# Substitutions in a minibinder against a HicB family protein

The target was a protein of a HicB family toxin-antitoxin system from Actinomycetes.

Target sequence: MSKTYTVSITRDGKWWMIAVPELDALTQARRIDDVATAAKELIALETGVSLADVEIEQHIELEPGGEDLAARVADIKAQRARLSEEEARVKASTEAFAKQLAGAHVPVRDIGSLLGVTFQRASQLVNN

Starting binder sequence: GRHLSDKEFEELKNQIMSLYAQLIDAHNRGASEAEIEKIRKKIAELKQKVFAGFDSEKERARANFLLSQEGKKLLRAQ

Predicted starting complex, target first:
Amino acid sequence: MSKTYTVSITRDGKWWMIAVPELDALTQARRIDDVATAAKELIALETGVSLADVEIEQHIELEPGGEDLAARVADIKAQRARLSEEEARVKASTEAFAKQLAGAHVPVRDIGSLLGVTFQRASQLVNN
Amino acid sequence: GRHLSDKEFEELKNQIMSLYAQLIDAHNRGASEAEIEKIRKKIAELKQKVFAGFDSEKERARANFLLSQEGKKLLRAQ
């Protein structure tokens, strides 16, 4: 059965400090993007488990004992993903409608007015 | 104790690095959980001796970081 290690991440000066309390082990990284890798390397060293098999659960605190920010980060990322998906859907619907209008011989200038976009944007949508 | 000499620290560090190397090898060979656990317990025992040689939590954290950073070189040497 694989084990997930709790990793406590805090800010100390210019460093992200990375603790694995269960293993009484500590490392650091300069960039947040490197934290997961650094944590997994530390755990692999301390346990002998292959790096690829290491699972972690990150808890990010700006101050020791402070609020864990991981849930807030995940929520913001989820919100941004939903927005991106919605934008893509609207873009596809707009393109489809522009092409339908062009097929009905509506002039591109009028397609732009109907869609609330510039003539140039309407031309792009029709010719996509 | 209250502190470690540079020689005592170096000796414990070298023993810990040797055990890290054994742990990596044991994992790569597919050694039993019992063998791996035995090696890990010995590492923990030696780390506790290192930590006992420092007076403060901050100093122990620094020592802990140094051991981990040195040990990570073994992972990259593979």
């Amino acid at each position: 059965m694989s084990k997930t290690y709790t990793v406590s991440i805090t800010r100390d000066g210019k460093w992200w400090m990375i603790a694995v309390p269960e293993l009484d082990a500590l490392t650091q990284a300069r960039r947040i993007d490197d934290v997961a890798t650094a944590a997994k390397e530390l755990i692999a060293l301390e346990t002998g488990v292959s790096l690829a098999d290491v699972e972690i659960e990150q808890h990010i605190e700006l101050e020791p004992g402070g609020e864990d920010l991981a849930a807030r980060v995940a929520d913001i990322k989820a919100q941004r993903a939903r927005l991106s998906e919605e934008e893509a859907r609207v873009k596809a619907s707009t393109e489809a409608f522009a092409k339908q209008l062009a097929g009905a011989h509506v002039p591109v200038r009028d397609i732009g007015s109907l869609l609330g976009v510039t003539f140039q944007r309407a031309s792009q949508l029709v010719n996509n | 104790g209250r502190h470690l000499s540079d020689k005592e620290f170096e000796e414990l560090k070298n023993q810990i690095m040797s055990l890290y190397a054994q742990l990596i090898d044991a994992h790569n060979r597919g050694a039993s959980e019992a063998e791996i656990e035995k090696i890990r317990k010995k590492i923990a025992e030696l780390k506790q001796k290192v930590f006992a040689g420092f007076d403060s939590e901050k100093e122990r954290a620094r020592a802990n970081f140094l051991l981990s950073q040195e040990g990570k070189k073994l992972l990259r040497a593979q």

All structures and binding outcomes described here were computed, and none was measured experimentally.

## Round 1: Y20→V

Y20, in the binder's first helix, lay against target L45 and E46 and hydrogen-bonded to E46. Valine was predicted to be neutral, and the starting design remained the parent sequence. V20 reached only L45, but the binder shifted, bringing its E57 and N64 to target L26 and its A61 to target T27. These gains may have offset the loss.

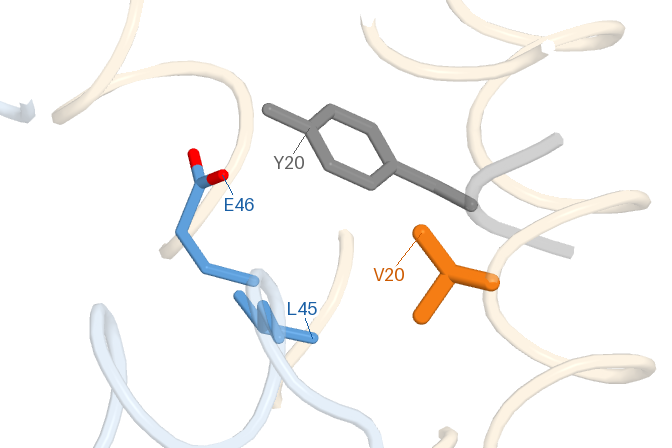
Y20→V beside target L45 and E46, with the old side chain gray, the new one orange and target residues blue. The close-ups each come from a single predicted structure, whose polar contacts are dashed; a bond that most other predictions lack is treated as absent in the text.

## Round 2: H27→I

Further along helix 1, H27 rested on target G48 and V49 and hydrogen-bonded to the backbone of G48 and S50. The substitution was predicted to be deleterious. No reliable pose emerged, though a β-branched side chain may fit poorly against this loop.

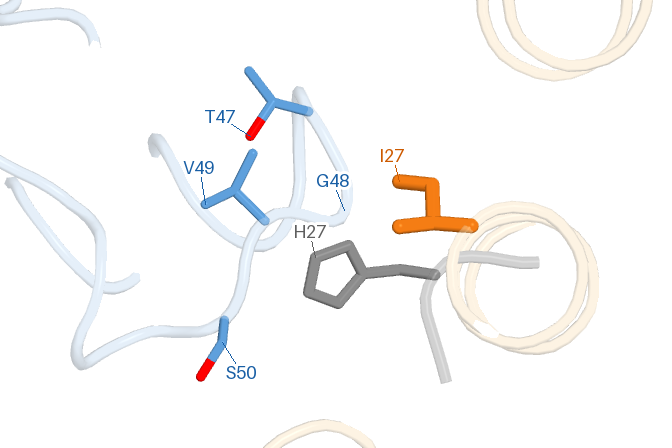
H27→I with target T47, G48, V49 and S50.

## Round 3: K47→N

Binder K47, in helix 2, formed a salt bridge with target E46 and a hydrogen bond to the D24 backbone. Asparagine was predicted to be deleterious. The binder's placement became uncertain, plausibly because a short, uncharged amide cannot supply the salt bridge.

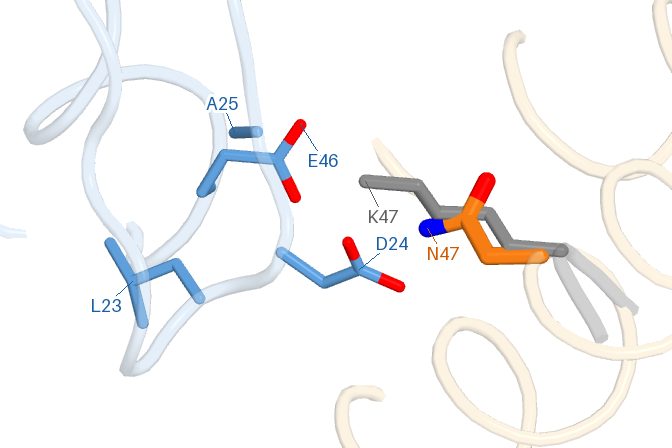
K47→N overlaid on the parent's pose, with target L23, D24, A25 and E46.

## Round 4: Y20→L

Leucine replaced the binder tyrosine that contacted target L45 and E46. The predicted effect was deleterious, and the complex could not be modelled with confidence. Leucine is hydrophobic but lacks the ring and hydroxyl, either of which may have mattered.

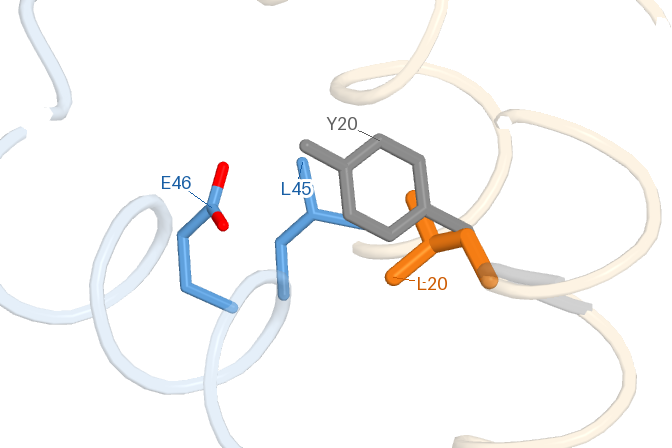
Y20→L overlaid on the parent's pose, with target L45 and E46.

## Round 5: H27→Q

Binder H27, which met the target loop from G48 to S50, became glutamine. This was predicted to be neutral and was not retained. Q27 still lay against G48 and V49, and its hydrogen bond to the target's T47 backbone perhaps stood in for those of histidine.

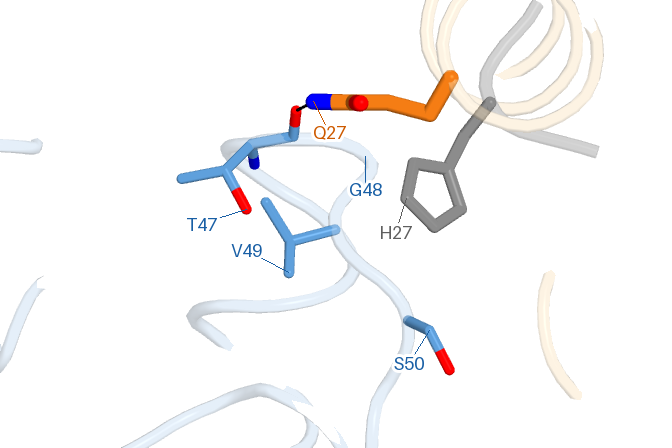
H27→Q with target T47, G48, V49 and S50.

## Round 6: K47→Y

Tyrosine took the place of the binder lysine linking target D24 and E46. It was predicted to be strongly deleterious. There was no dependable pose to inspect, but losing the positive charge beside two acidic residues was a likely cause.

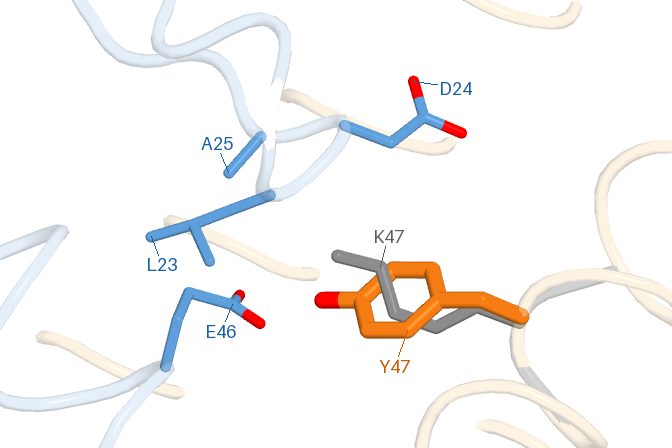
K47→Y overlaid on the parent's pose, with target L23, D24, A25 and E46.

## Round 7: L23→K

The binder's L23, in helix 1, sat against target T47 and G48. Lysine was predicted to be deleterious and left the binding mode unresolved. A charge may be costly at a spot where the leucine made only packing contacts.

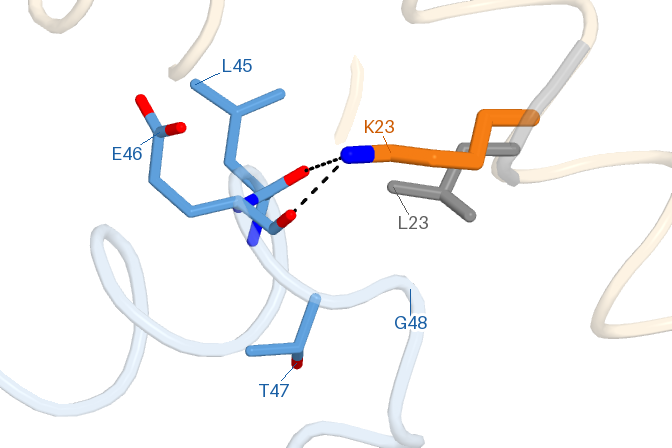
L23→K with target L45, E46, T47 and G48.

## Round 8: L75→K

In binder helix 3, L75 touched E41 and L45 on the target helix. With lysine predicted to be neutral, the parent sequence stood. K75 contacted target A44 instead, and binder Q48 gained a hydrogen bond to target D24. This position, near the binder's end, may have room to adjust.

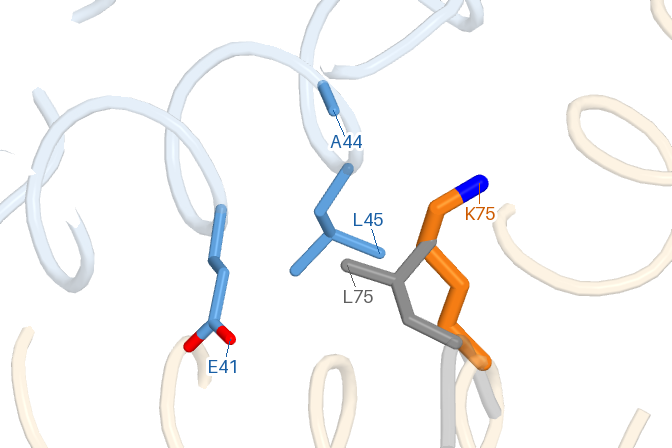
L75→K with target E41, A44 and L45.

## Round 9: A61→M

Binder A61, in helix 3, only grazed L26 on a target strand. Methionine was predicted to be neutral and was not kept. M61 made fuller contact with L26, and binder Q48 bonded to target D24. The cost of ordering a flexible side chain may have cancelled these gains.

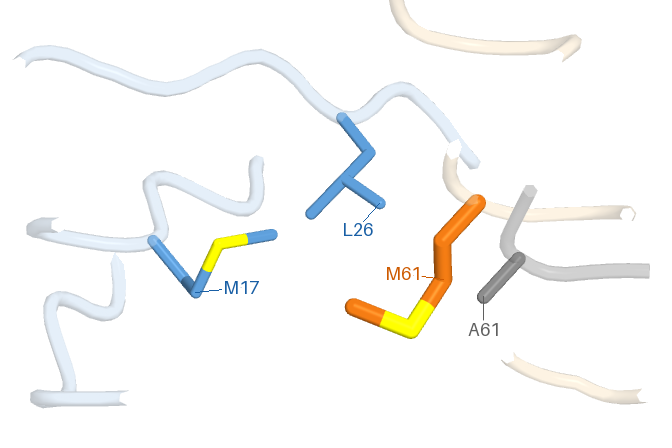
A61→M with target M17 and L26.

## Round 10: A61→I

The same alanine, scarcely reaching target L26, became isoleucine. This substitution was predicted to be beneficial and entered the parent sequence. I61 packed against L26, while binder K47 gained a hydrogen bond to the target's L23 backbone and binder Q48 one to target D24. Since methionine also reached L26, isoleucine's more rigid, branched shape may have made the difference.

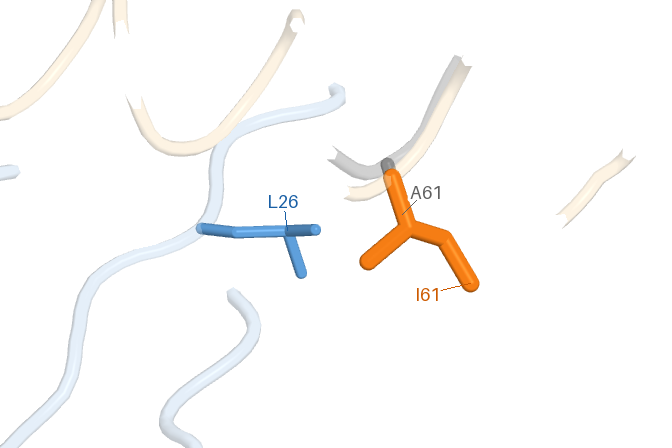
A61→I with target L26.

## Round 11: F65→V

One turn along helix 3, F65 lay on target T27 and Q28. Valine was predicted to be beneficial and was carried forward. V65 contacted target L26 and Q28, binder R40 regained a hydrogen bond to the target's E46 backbone, and binder K47 lost its bond to target L23. A smaller side chain probably let the helix settle better against the strand.

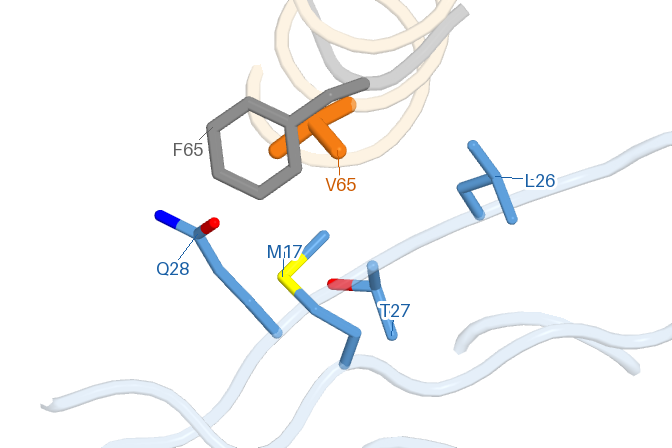
F65→V with target M17, L26, T27 and Q28.

## Round 12: R40→N

From binder helix 2, R40 hydrogen-bonded to the backbone of target E46 and leaned on T47. The change was predicted to be deleterious. N40 hardly touched either residue, apparently being too short to span the gap.

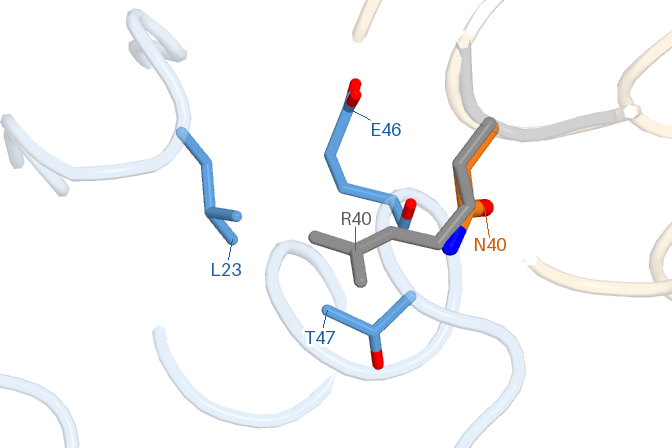
R40→N with target L23, E46 and T47.

## Round 13: H27→F

Phenylalanine replaced the binder histidine that bonded to the backbone of target G48 and S50. The predicted effect was neutral, so histidine stayed. F27 covered G48, V49 and S50 without hydrogen bonds, suggesting that a flat ring's packing can substitute for polar contacts on this loop.

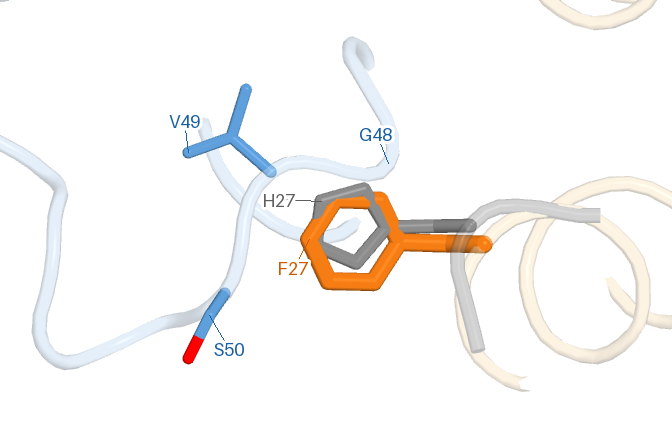
H27→F with target G48, V49 and S50.

## Round 14: Y20→V

Valine was tried again, now in a parent sequence carrying I61 and V65, where Y20 still engaged target L45 and E46. It was predicted to be strongly deleterious. V20 merely brushed L45, and binder K47 lost its hydrogen bond to the target's D24 backbone. Unlike in round 1, no new contacts appeared, which may explain why the same substitution fared differently.

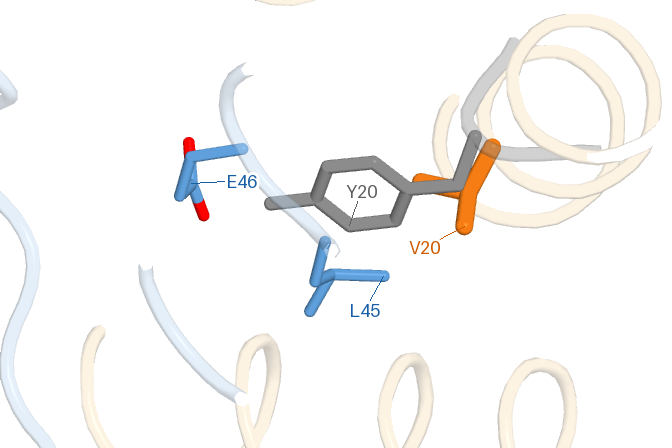
Y20→V with target L45 and E46.

## Round 15: K47→M

Binder K47, the partner of target E46 and the D24 backbone, was changed to methionine. A strongly deleterious effect was predicted, with no trustworthy pose. Methionine approaches lysine in length but is uncharged, so this result, with those for asparagine and tyrosine, pointed to a need for the charged amine.

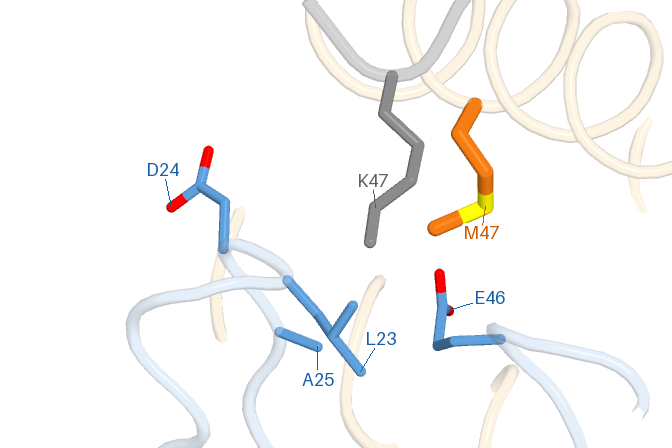
K47→M with target L23, D24, A25 and E46.

## Round 16: R40→E

This substitution reversed the charge of the binder arginine that reached target E46 and T47. It was predicted to be deleterious. E40 made only marginal contact with them, and binder H27 lost its bond to the target's S50 backbone. Glutamate is shorter, cannot donate a hydrogen bond to a backbone carbonyl, and may also have been repelled by E46.

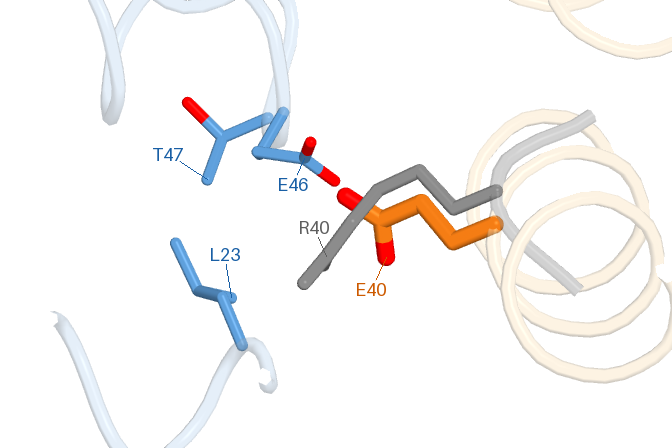
R40→E with target L23, E46 and T47.

## Round 17: K72→L

In the parent sequence, K72 of helix 3 contacted target T27, E41 and L42, with hydrogen bonds to T27 and the A38 backbone. Leucine was predicted to be beneficial and was adopted. L72 nestled against target E41 and L45, and binder R76 came to rest on E41. Binder H27 and K47 lost their backbone bonds to target S50 and D24, respectively. Nonpolar packing on the target helix seemingly outweighed the lost hydrogen bonds.

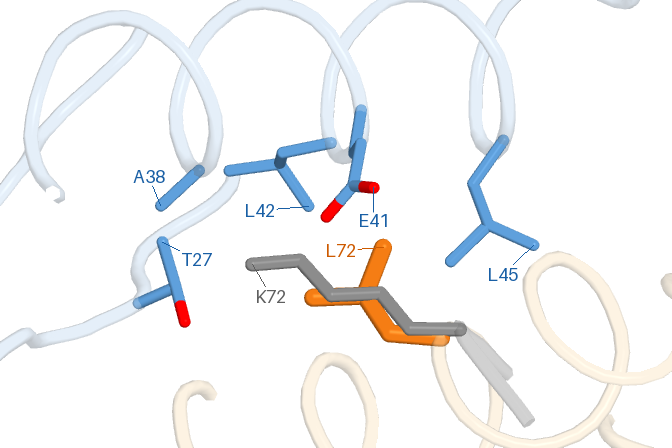
K72→L with target T27, A38, E41, L42 and L45.

## Round 18: Q69→N

Binder Q69, in helix 3, hydrogen-bonded to target T27 and the Q28 backbone. Shortening it to asparagine was predicted to be neutral, and glutamine remained. N69 kept only the T27 bond, implying that the one to Q28 contributed little.

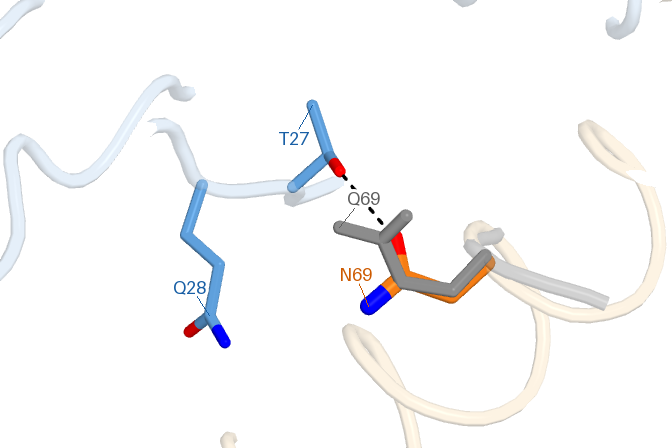
Q69→N with target T27 and Q28.

## Round 19: Y20→M

Binder Y20, still against target L45 and bonded to E46, became methionine. This was predicted to be deleterious. M20 retained L45 but lost E46, suggesting that tyrosine's value lay in engaging both.

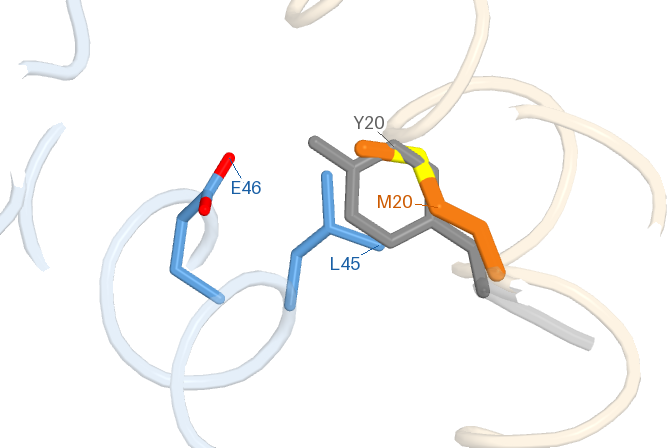
Y20→M with target L45 and E46.

## The design with A61→I, F65→V and K72→L

The best design combined these three helix 3 substitutions and was predicted to bind far better than the start, with a confidently modelled interface.

Final sequence: GRHLSDKEFEELKNQIMSLYAQLIDAHNRGASEAEIEKIRKKIAELKQKVFAGFDSEKERIRANVLLSQEGLKLLRAQ

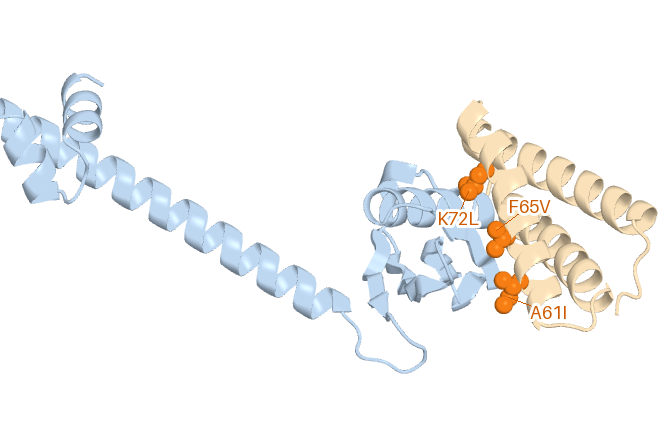
The final complex, with the target pale blue, the binder pale orange and the side chains that differ from the start as orange spheres.

## What the predictions favor

Around target E46, the predictions favored three binder residues: tyrosine at 20 for packing and a hydrogen bond, arginine at 40 to reach the backbone, and lysine at 47 for the salt bridge. Beside the adjoining target loop, binder position 23 preferred leucine to lysine, while 27 accepted histidine, glutamine or phenylalanine.

On binder helix 3, they favored compact, branched hydrophobic residues at 61 and 65 against target L26, and leucine at 72 against target E41 and L45. Binder N64 and S68 hydrogen-bonded to the target strand's backbone but were never varied, and positions 69 and 75 each tolerated the one alternative tried.

The predictions argued against removing the binder's charge at 47, shortening or reversing the charge of R40, putting isoleucine at 27, and trading Y20 for a nonaromatic hydrophobic residue, which was tolerated only once, when the pose shifted.